Target, small ribosomal subunit protein bS20 from Methylibium petroleiphilum: MATSSKVKKSVRIASGRKRVRQDVRLNAANTSLRSKFRTAIKGVLKAVATGDKAKAGETFKSAQKVIDSIADKGLFHKNKAARYKSRLSAKIKALAA

Starting design, an 88-residue minibinder: EIEQLKFEIKILKKLMKALIKSDKKADKAMDEIEKSGGVDKERLKEIQEIYESYSKRALDVIFSLHLEINILEVELELAKAAEAAKNN

In silico complex, binder last:
Amino acid sequence: MATSSKVKKSVRIASGRKRVRQDVRLNAANTSLRSKFRTAIKGVLKAVATGDKAKAGETFKSAQKVIDSIADKGLFHKNKAARYKSRLSAKIKALAA
Amino acid sequence: EIEQLKFEIKILKKLMKALIKSDKKADKAMDEIEKSGGVDKERLKEIQEIYESYSKRALDVIFSLHLEINILEVELELAKAAEAAKNN
Repeated sequence: MATSSKVKKSVRIASGRKRVRQDVRLNAANTSLRSKFRTAIKGVLKAVATGDKAKAGETFKSAQKVIDSIADKGLFHKNKAARYKSRLSAKIKALAA
Repeated sequence: EIEQLKFEIKILKKLMKALIKSDKKADKAMDEIEKSGGVDKERLKEIQEIYESYSKRALDVIFSLHLEINILEVELELAKAAEAAKNN
């Protein structure tokens, strides 16, 4: 079992790399464009669900910045960004005016 | 290590760019259909539902590729730093 010591050391090194890779992956997921996009959309929808038009309007301004930023990065076309913004705006306008 | 990471990043970027380009073409075609006025409302709704199902999945794949590329780019920088430390 002379290789047992080498295998144990090799496994330990691989475990260290695995932990570092897991940390990088967790941090990237928390700051990912997908996470930012979903949070922005959900934030507006939550505010709309409460019926608070003023808060929904504030949240919508923040969401517009996120949506436009993603479009500026080229991940989707500006028409798709406009569709998201139009749909959210319509939901806000449907609140008691 | 370093060269393998560079290769994977290059391939994933190429794939992501191809998917983004395809998604832009589909979105433009959908916009033209909506503006044309040549499809009745019920049929347009059916077409929009098909498109929305595709569009949601395509965007999720693009986000996933962007995330993976970012992860690999960090790993590349760590590998470069480790290589540089060896030479000093």

The site is mostly helical and strongly basic. Target Leu33, Phe37 and Ile70, with loop residues Leu75 and Phe76, form a hydrophobic patch that the binder's second helix covers with Leu59, Ile62, Phe63 and His66. Acidic side chains on both binder helices pair with target Arg21, Arg25, Arg34, Lys80, Arg83 and Arg87. All structures and binding changes here are computed, not measured. Each variant is made from, and compared with, the best design so far, called the incumbent.

Per the model, M30E with E34Q appears to compromise binding. In the binder's first helix, Met30 grazes target Arg83 and Glu34 forms a salt bridge with it. The variant has no reliable placement on the target. An acid one turn earlier may be unable to replace that bridge, though the two swaps are not tested separately.

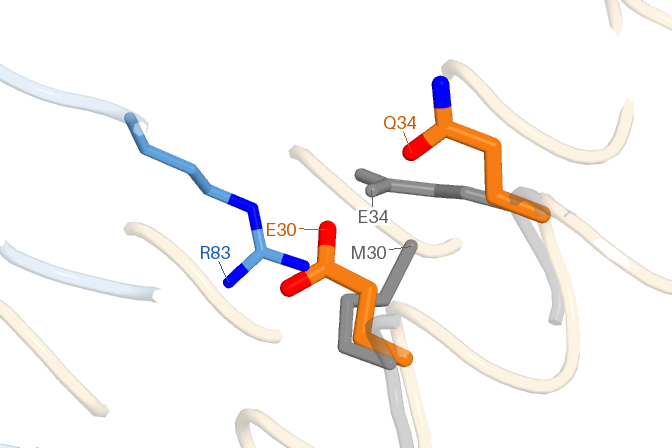
M30E and E34Q overlaid on the incumbent's pose near target Arg83, with old side chains gray, new ones orange and target residues blue. Throughout, dashed lines are the polar contacts of just the one model drawn; a bond that most other predictions lack is treated as absent in the text.

Adding I20T to the binder should make predicted binding weaker. Ile20, in its first helix, rests against target Leu75, and with threonine the model cannot settle on a complex. Threonine keeps the branched shape but brings a hydroxyl, which probably suits this nonpolar contact poorly.

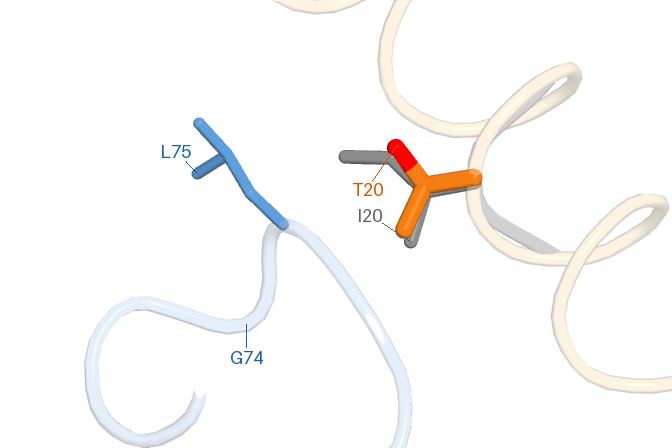
I20T overlaid on the incumbent's pose, with target Gly74 and Leu75.

Binding after D27E and F63E is predicted to be weaker. Binder Asp27 lies against target Lys80 and pairs with Arg83, while binder Phe63 nestles among target Leu33, Arg34, Phe37, Ile70 and Leu75. The new contacts are uncertain. Burying a charge in that hydrophobic patch is a plausible cost, but the longer acid at position 27 may also contribute.

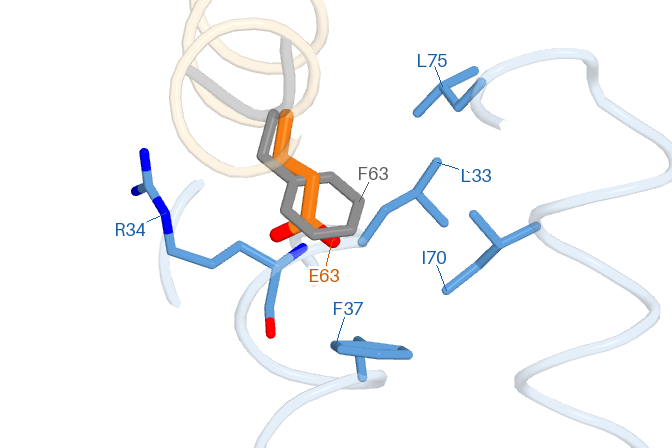
F63E overlaid on the incumbent's pose, with target Leu33, Arg34, Phe37, Ile70 and Leu75.

In the prediction, S64Q appears to impair binding. Ser64, in the binder's second helix, hydrogen-bonds to target Arg34, and the variant yields no dependable structure of the complex. Glutamine can also accept a hydrogen bond, so its extra length and flexibility may be the difficulty.

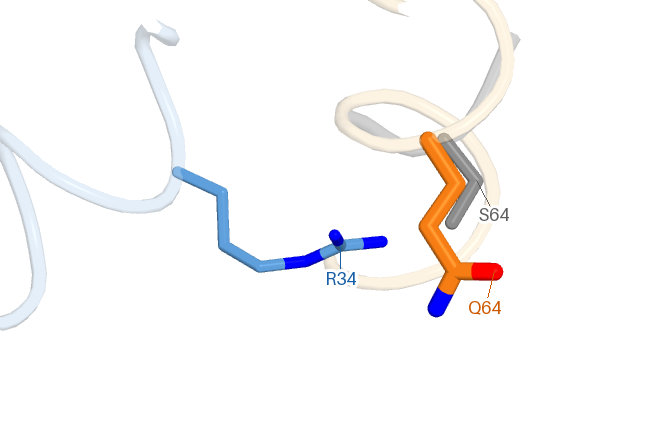
S64Q overlaid on the incumbent's pose, with target Arg34.

Introducing E34N and F63L is expected to make binding much weaker. The swaps remove the binder's charged partner for target Arg83 at position 34 and its aromatic ring in the hydrophobic patch, leaving the binding mode unresolved. Leucine is nonpolar but may fill the space less well. Either loss could matter.

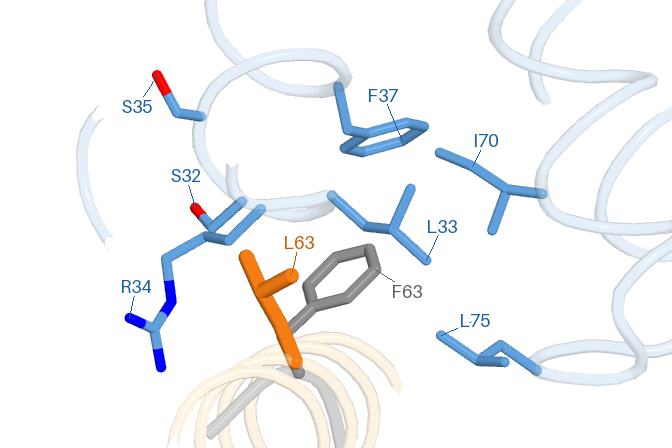
F63L overlaid on the incumbent's pose, with target Leu33, Phe37, Ile70 and Leu75.

Modelled binding after K24S is stronger, and this variant becomes the incumbent. Lys24, in the binder's first helix, leans on target His77. Serine keeps that contact and adds hydrogen bonds to target Asn79, including one involving the backbone, while binder Lys28 also comes to rest against Asn79. A small, neutral side chain plausibly allows a closer approach to this basic surface.

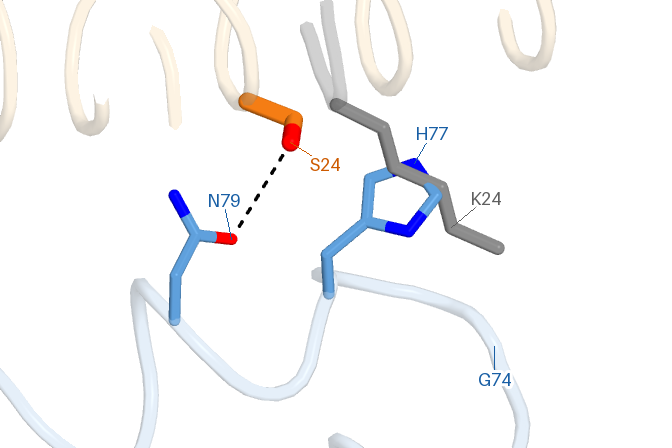
K24S with target Gly74, His77 and Asn79.

Per the model, I20D with L59I appears to compromise binding severely. In the incumbent, Ile20 meets target Leu75, and Leu59 sits against the target's aromatic Phe37, Phe76 and Tyr84. The variant cannot be placed with confidence. A penalty for aspartate would agree with the threonine result, although isoleucine's different branching may also fit the aromatic cluster poorly.

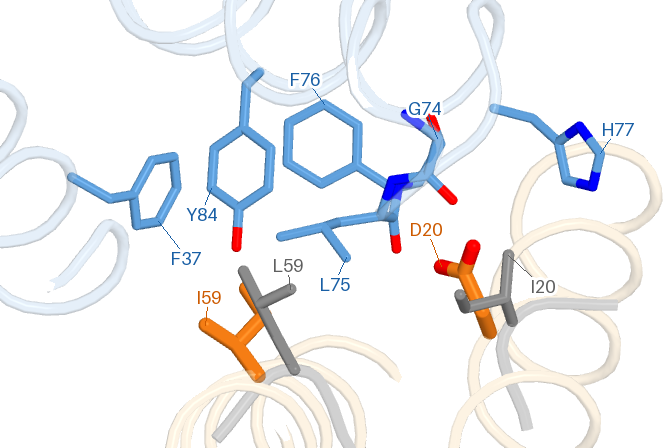
I20D and L59I overlaid on the incumbent's pose, with target Phe37, Leu75, Phe76 and Tyr84.

Adding I20V should leave predicted binding about the same, and the incumbent stays. Valine preserves the contact with target Leu75, and new packing appears between binder Asp27 and target Arg83 and between binder Ile71 and target Arg21. Since valine is close to threonine in size, nonpolar character seems to matter more here than isoleucine's extra carbon.

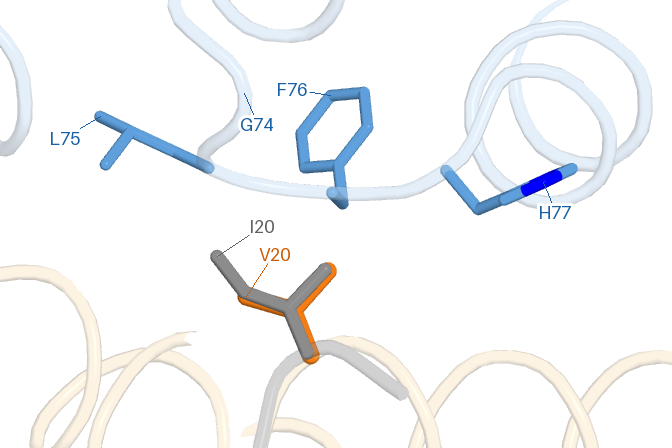
I20V with target Gly74, Leu75, Phe76 and His77.

Computed binding after M16I and F63W is far weaker. Met16, in the binder's first helix, touches target Leu75, which is also part of the patch around binder Phe63. No trustworthy arrangement emerges for the variant. Tryptophan is aromatic but may be too bulky for the space, and the shorter, branched isoleucine may fail to reach Leu75.

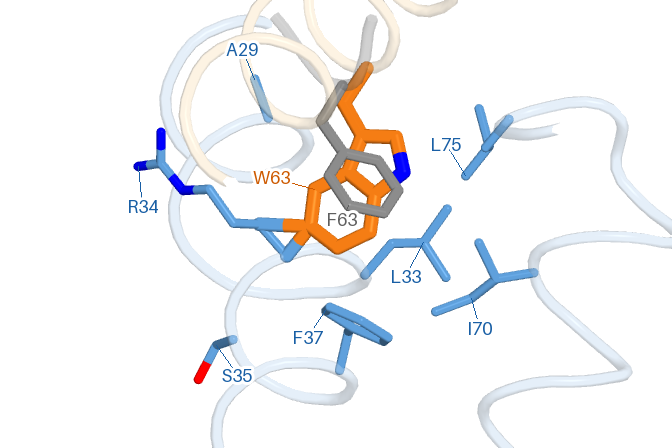
F63W with target Leu33, Arg34, Phe37, Ile70 and Leu75.

In the model, E68N appears to be roughly neutral, so the swap is not kept. Binder Glu68, in the second helix, forms a salt bridge with target Arg25, whereas asparagine finds no lasting partner. The binder shifts, and its Ile71 and Val74 lose contact with target Arg25 and Val24, respectively. The contacts do not explain why these losses cost so little.

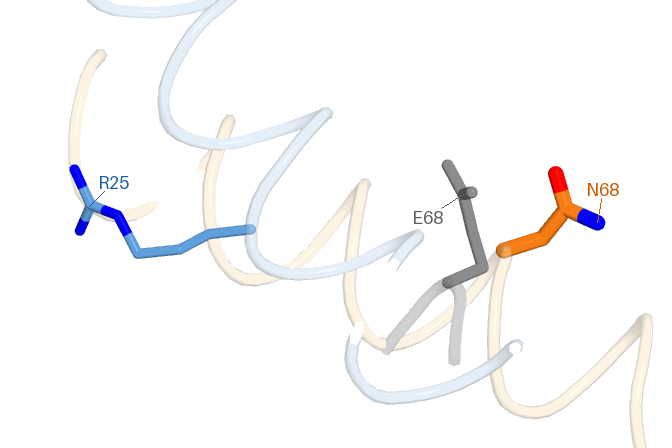
E68N with target Arg25.

Adding S55D and I62L to the binder is expected to make binding tighter, and both swaps join K24S in the incumbent. Ser55, in the second helix, hydrogen-bonds to target Lys80. Aspartate turns this into a salt bridge and adds a hydrogen bond to target Tyr84, while position 62 only brushes target Leu75 with either side chain. Binder Ile20 gains contact with target Phe76 and His77, and binder Asp27 with target Arg83. In exchange, binder Glu52 loses a bridge to Arg83 and binder Val74 leaves target Val24. The new charge pair is a plausible source of the gain, but its effect cannot be separated from that of I62L.

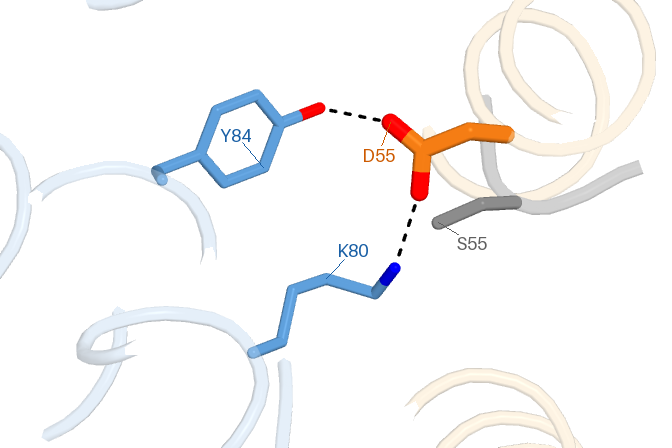
S55D with target Lys80 and Tyr84.

Binding after F63I and L67R is predicted to be much weaker. In the incumbent, Phe63 contacts target Leu33, Arg34 and Leu75, and isoleucine no longer reaches Leu33. One turn along the helix, binder Leu67 lies against target Leu26, Asn27 and Asn30, whereas arginine holds no stable contact. Binder Ser24 also loses its backbone hydrogen bond to target Asn79, and binder Leu59 parts from target Tyr84, although binder Asp60 gains packing with Arg34. An underfilled patch and a positive charge near Arg34 could both contribute.

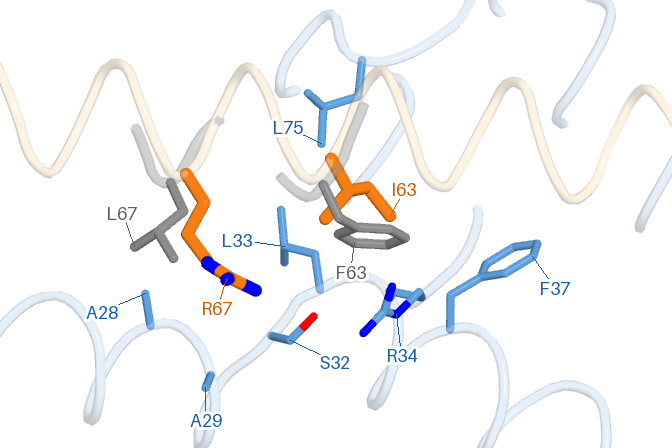
F63I and L67R with target Ala28, Ala29, Leu33, Arg34, Phe37 and Leu75.

Per the prediction, E52R appears to weaken binding sharply. Glu52, in the binder's second helix, makes only marginal contact with target Arg87 in the incumbent, yet with arginine the complex is no longer well defined. So slight a contact does not account for the size of the loss. Repulsion from target Arg83 and Arg87 is a reasonable inference, because charges act beyond direct contact.

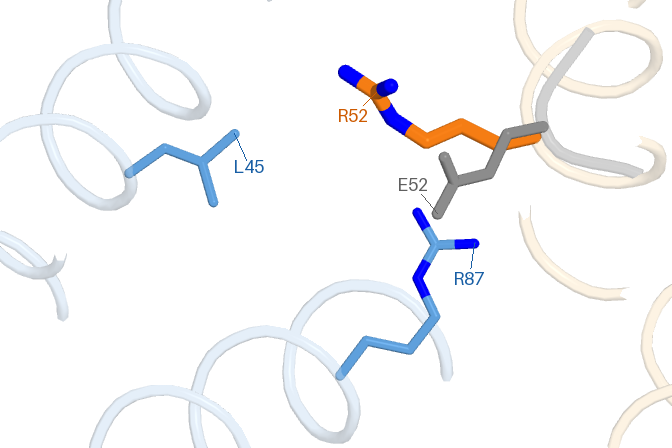
E52R overlaid on the incumbent's pose, with target Leu45 and Arg87.

Introducing Y51W and F63Y should make modelled binding far weaker. Tyr51, in the binder's second helix, skims target Lys80 and Arg83, and binder Phe63 sits against target Leu33, Arg34 and Leu75. Where the new side chains lie is uncertain. Tyrosine may push a hydroxyl into nonpolar surroundings, and tryptophan may crowd the edge of the interface.

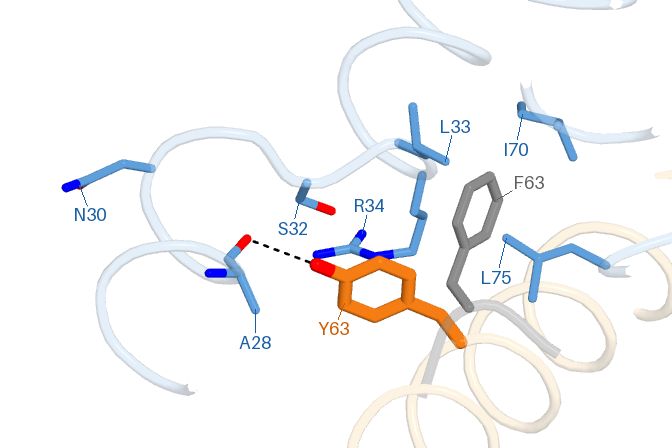
F63Y with target Leu33, Arg34, Ile70 and Leu75.

Predicted binding after D23P is much weaker. Asp23, in the binder's first helix, forms a salt bridge with target Lys80. The variant adopts a different pose, in which proline meets target Arg17 instead. Proline both removes the charge and lacks the backbone hydrogen that a helix needs, so it may distort this part of the binding face.

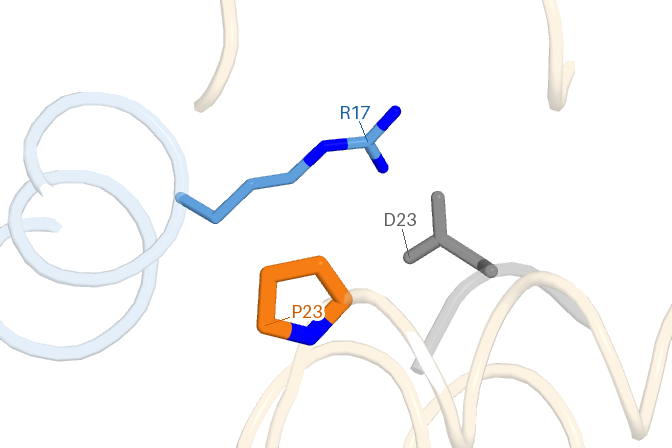
D23P with target Arg17, the incumbent overlaid on the variant's pose.

In the model, S24E with E75K appears to compromise binding. Glutamate at binder position 24 still touches target His77 but gives up serine's hydrogen bonds to Asn79. Binder Glu75, in the second helix, has no consistent partner in the incumbent, and lysine there only just reaches target Asp23. Binder Ile20 separates from target Leu75, Phe76 and His77, while binder Leu78 picks up target Arg19. The result fits a preference for a small residue at position 24, though the charge reversal may share the blame.

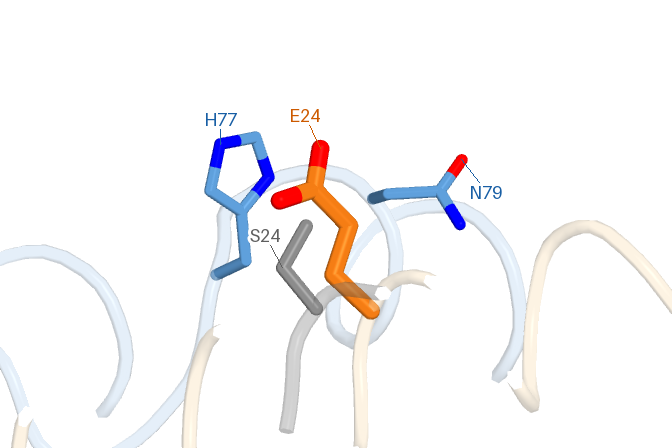
S24E with target His77 and Asn79.

Adding I20V and L67E is expected to make binding tighter, and the variant becomes the incumbent. Binder Val20 keeps isoleucine's contacts with target Phe76 and His77 but not with Leu75. At binder position 67, glutamate trades leucine's packing against target Leu26, Asn27 and Asn30 for a salt bridge with Arg34, and binder Val74 regains target Val24. Because I20V alone is about neutral in an earlier incumbent, the new bridge is the likelier cause, although L67E is not tested by itself.

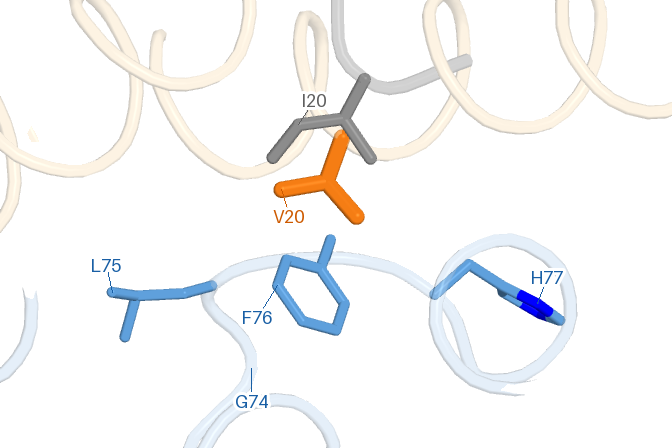
I20V with target Gly74, Leu75, Phe76 and His77.

This last variant is the best design overall and carries I20V, K24S, S55D, I62L and L67E. It is predicted to bind far better than the starting design, and its interface is modelled with confidence.

Final design: EIEQLKFEIKILKKLMKALVKSDSKADKAMDEIEKSGGVDKERLKEIQEIYESYDKRALDVLFSLHEEINILEVELELAKAAEAAKNN

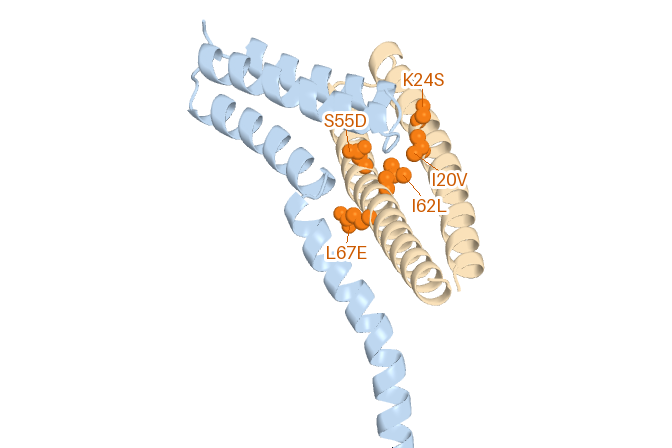
The final complex, with the target pale blue, the binder pale orange and the side chains that differ from the start as orange spheres.

The predictions favor a binder with a closely fitted nonpolar center surrounded by acids. At the center, binder Phe63 covers target Leu33, Phe37, Ile70 and Leu75, and binder Leu59 meets target Phe37, Phe76 and Tyr84. Every variant that replaces either one fares worse, though each also carries a second swap. Binder position 20 suits isoleucine or valine against the target's loop, and position 24 suits a small hydrogen-bonding residue, serine, beside target Asn79.

Around that center, binder Asp23, Asp27 and Asp55 pair with target Lys80, Asp31 and Glu34 with target Arg83, Glu52 with target Arg87, and Asp60 and Glu67 with target Arg34, which also takes a hydrogen bond from the binder's short Ser64. Not every bridge counts equally, since the one from binder Glu68 to target Arg25 seems dispensable. The predictions argue against polar side chains at binder position 20, long ones at 24 and 64, proline within the first helix, and added positive charge facing this basic surface.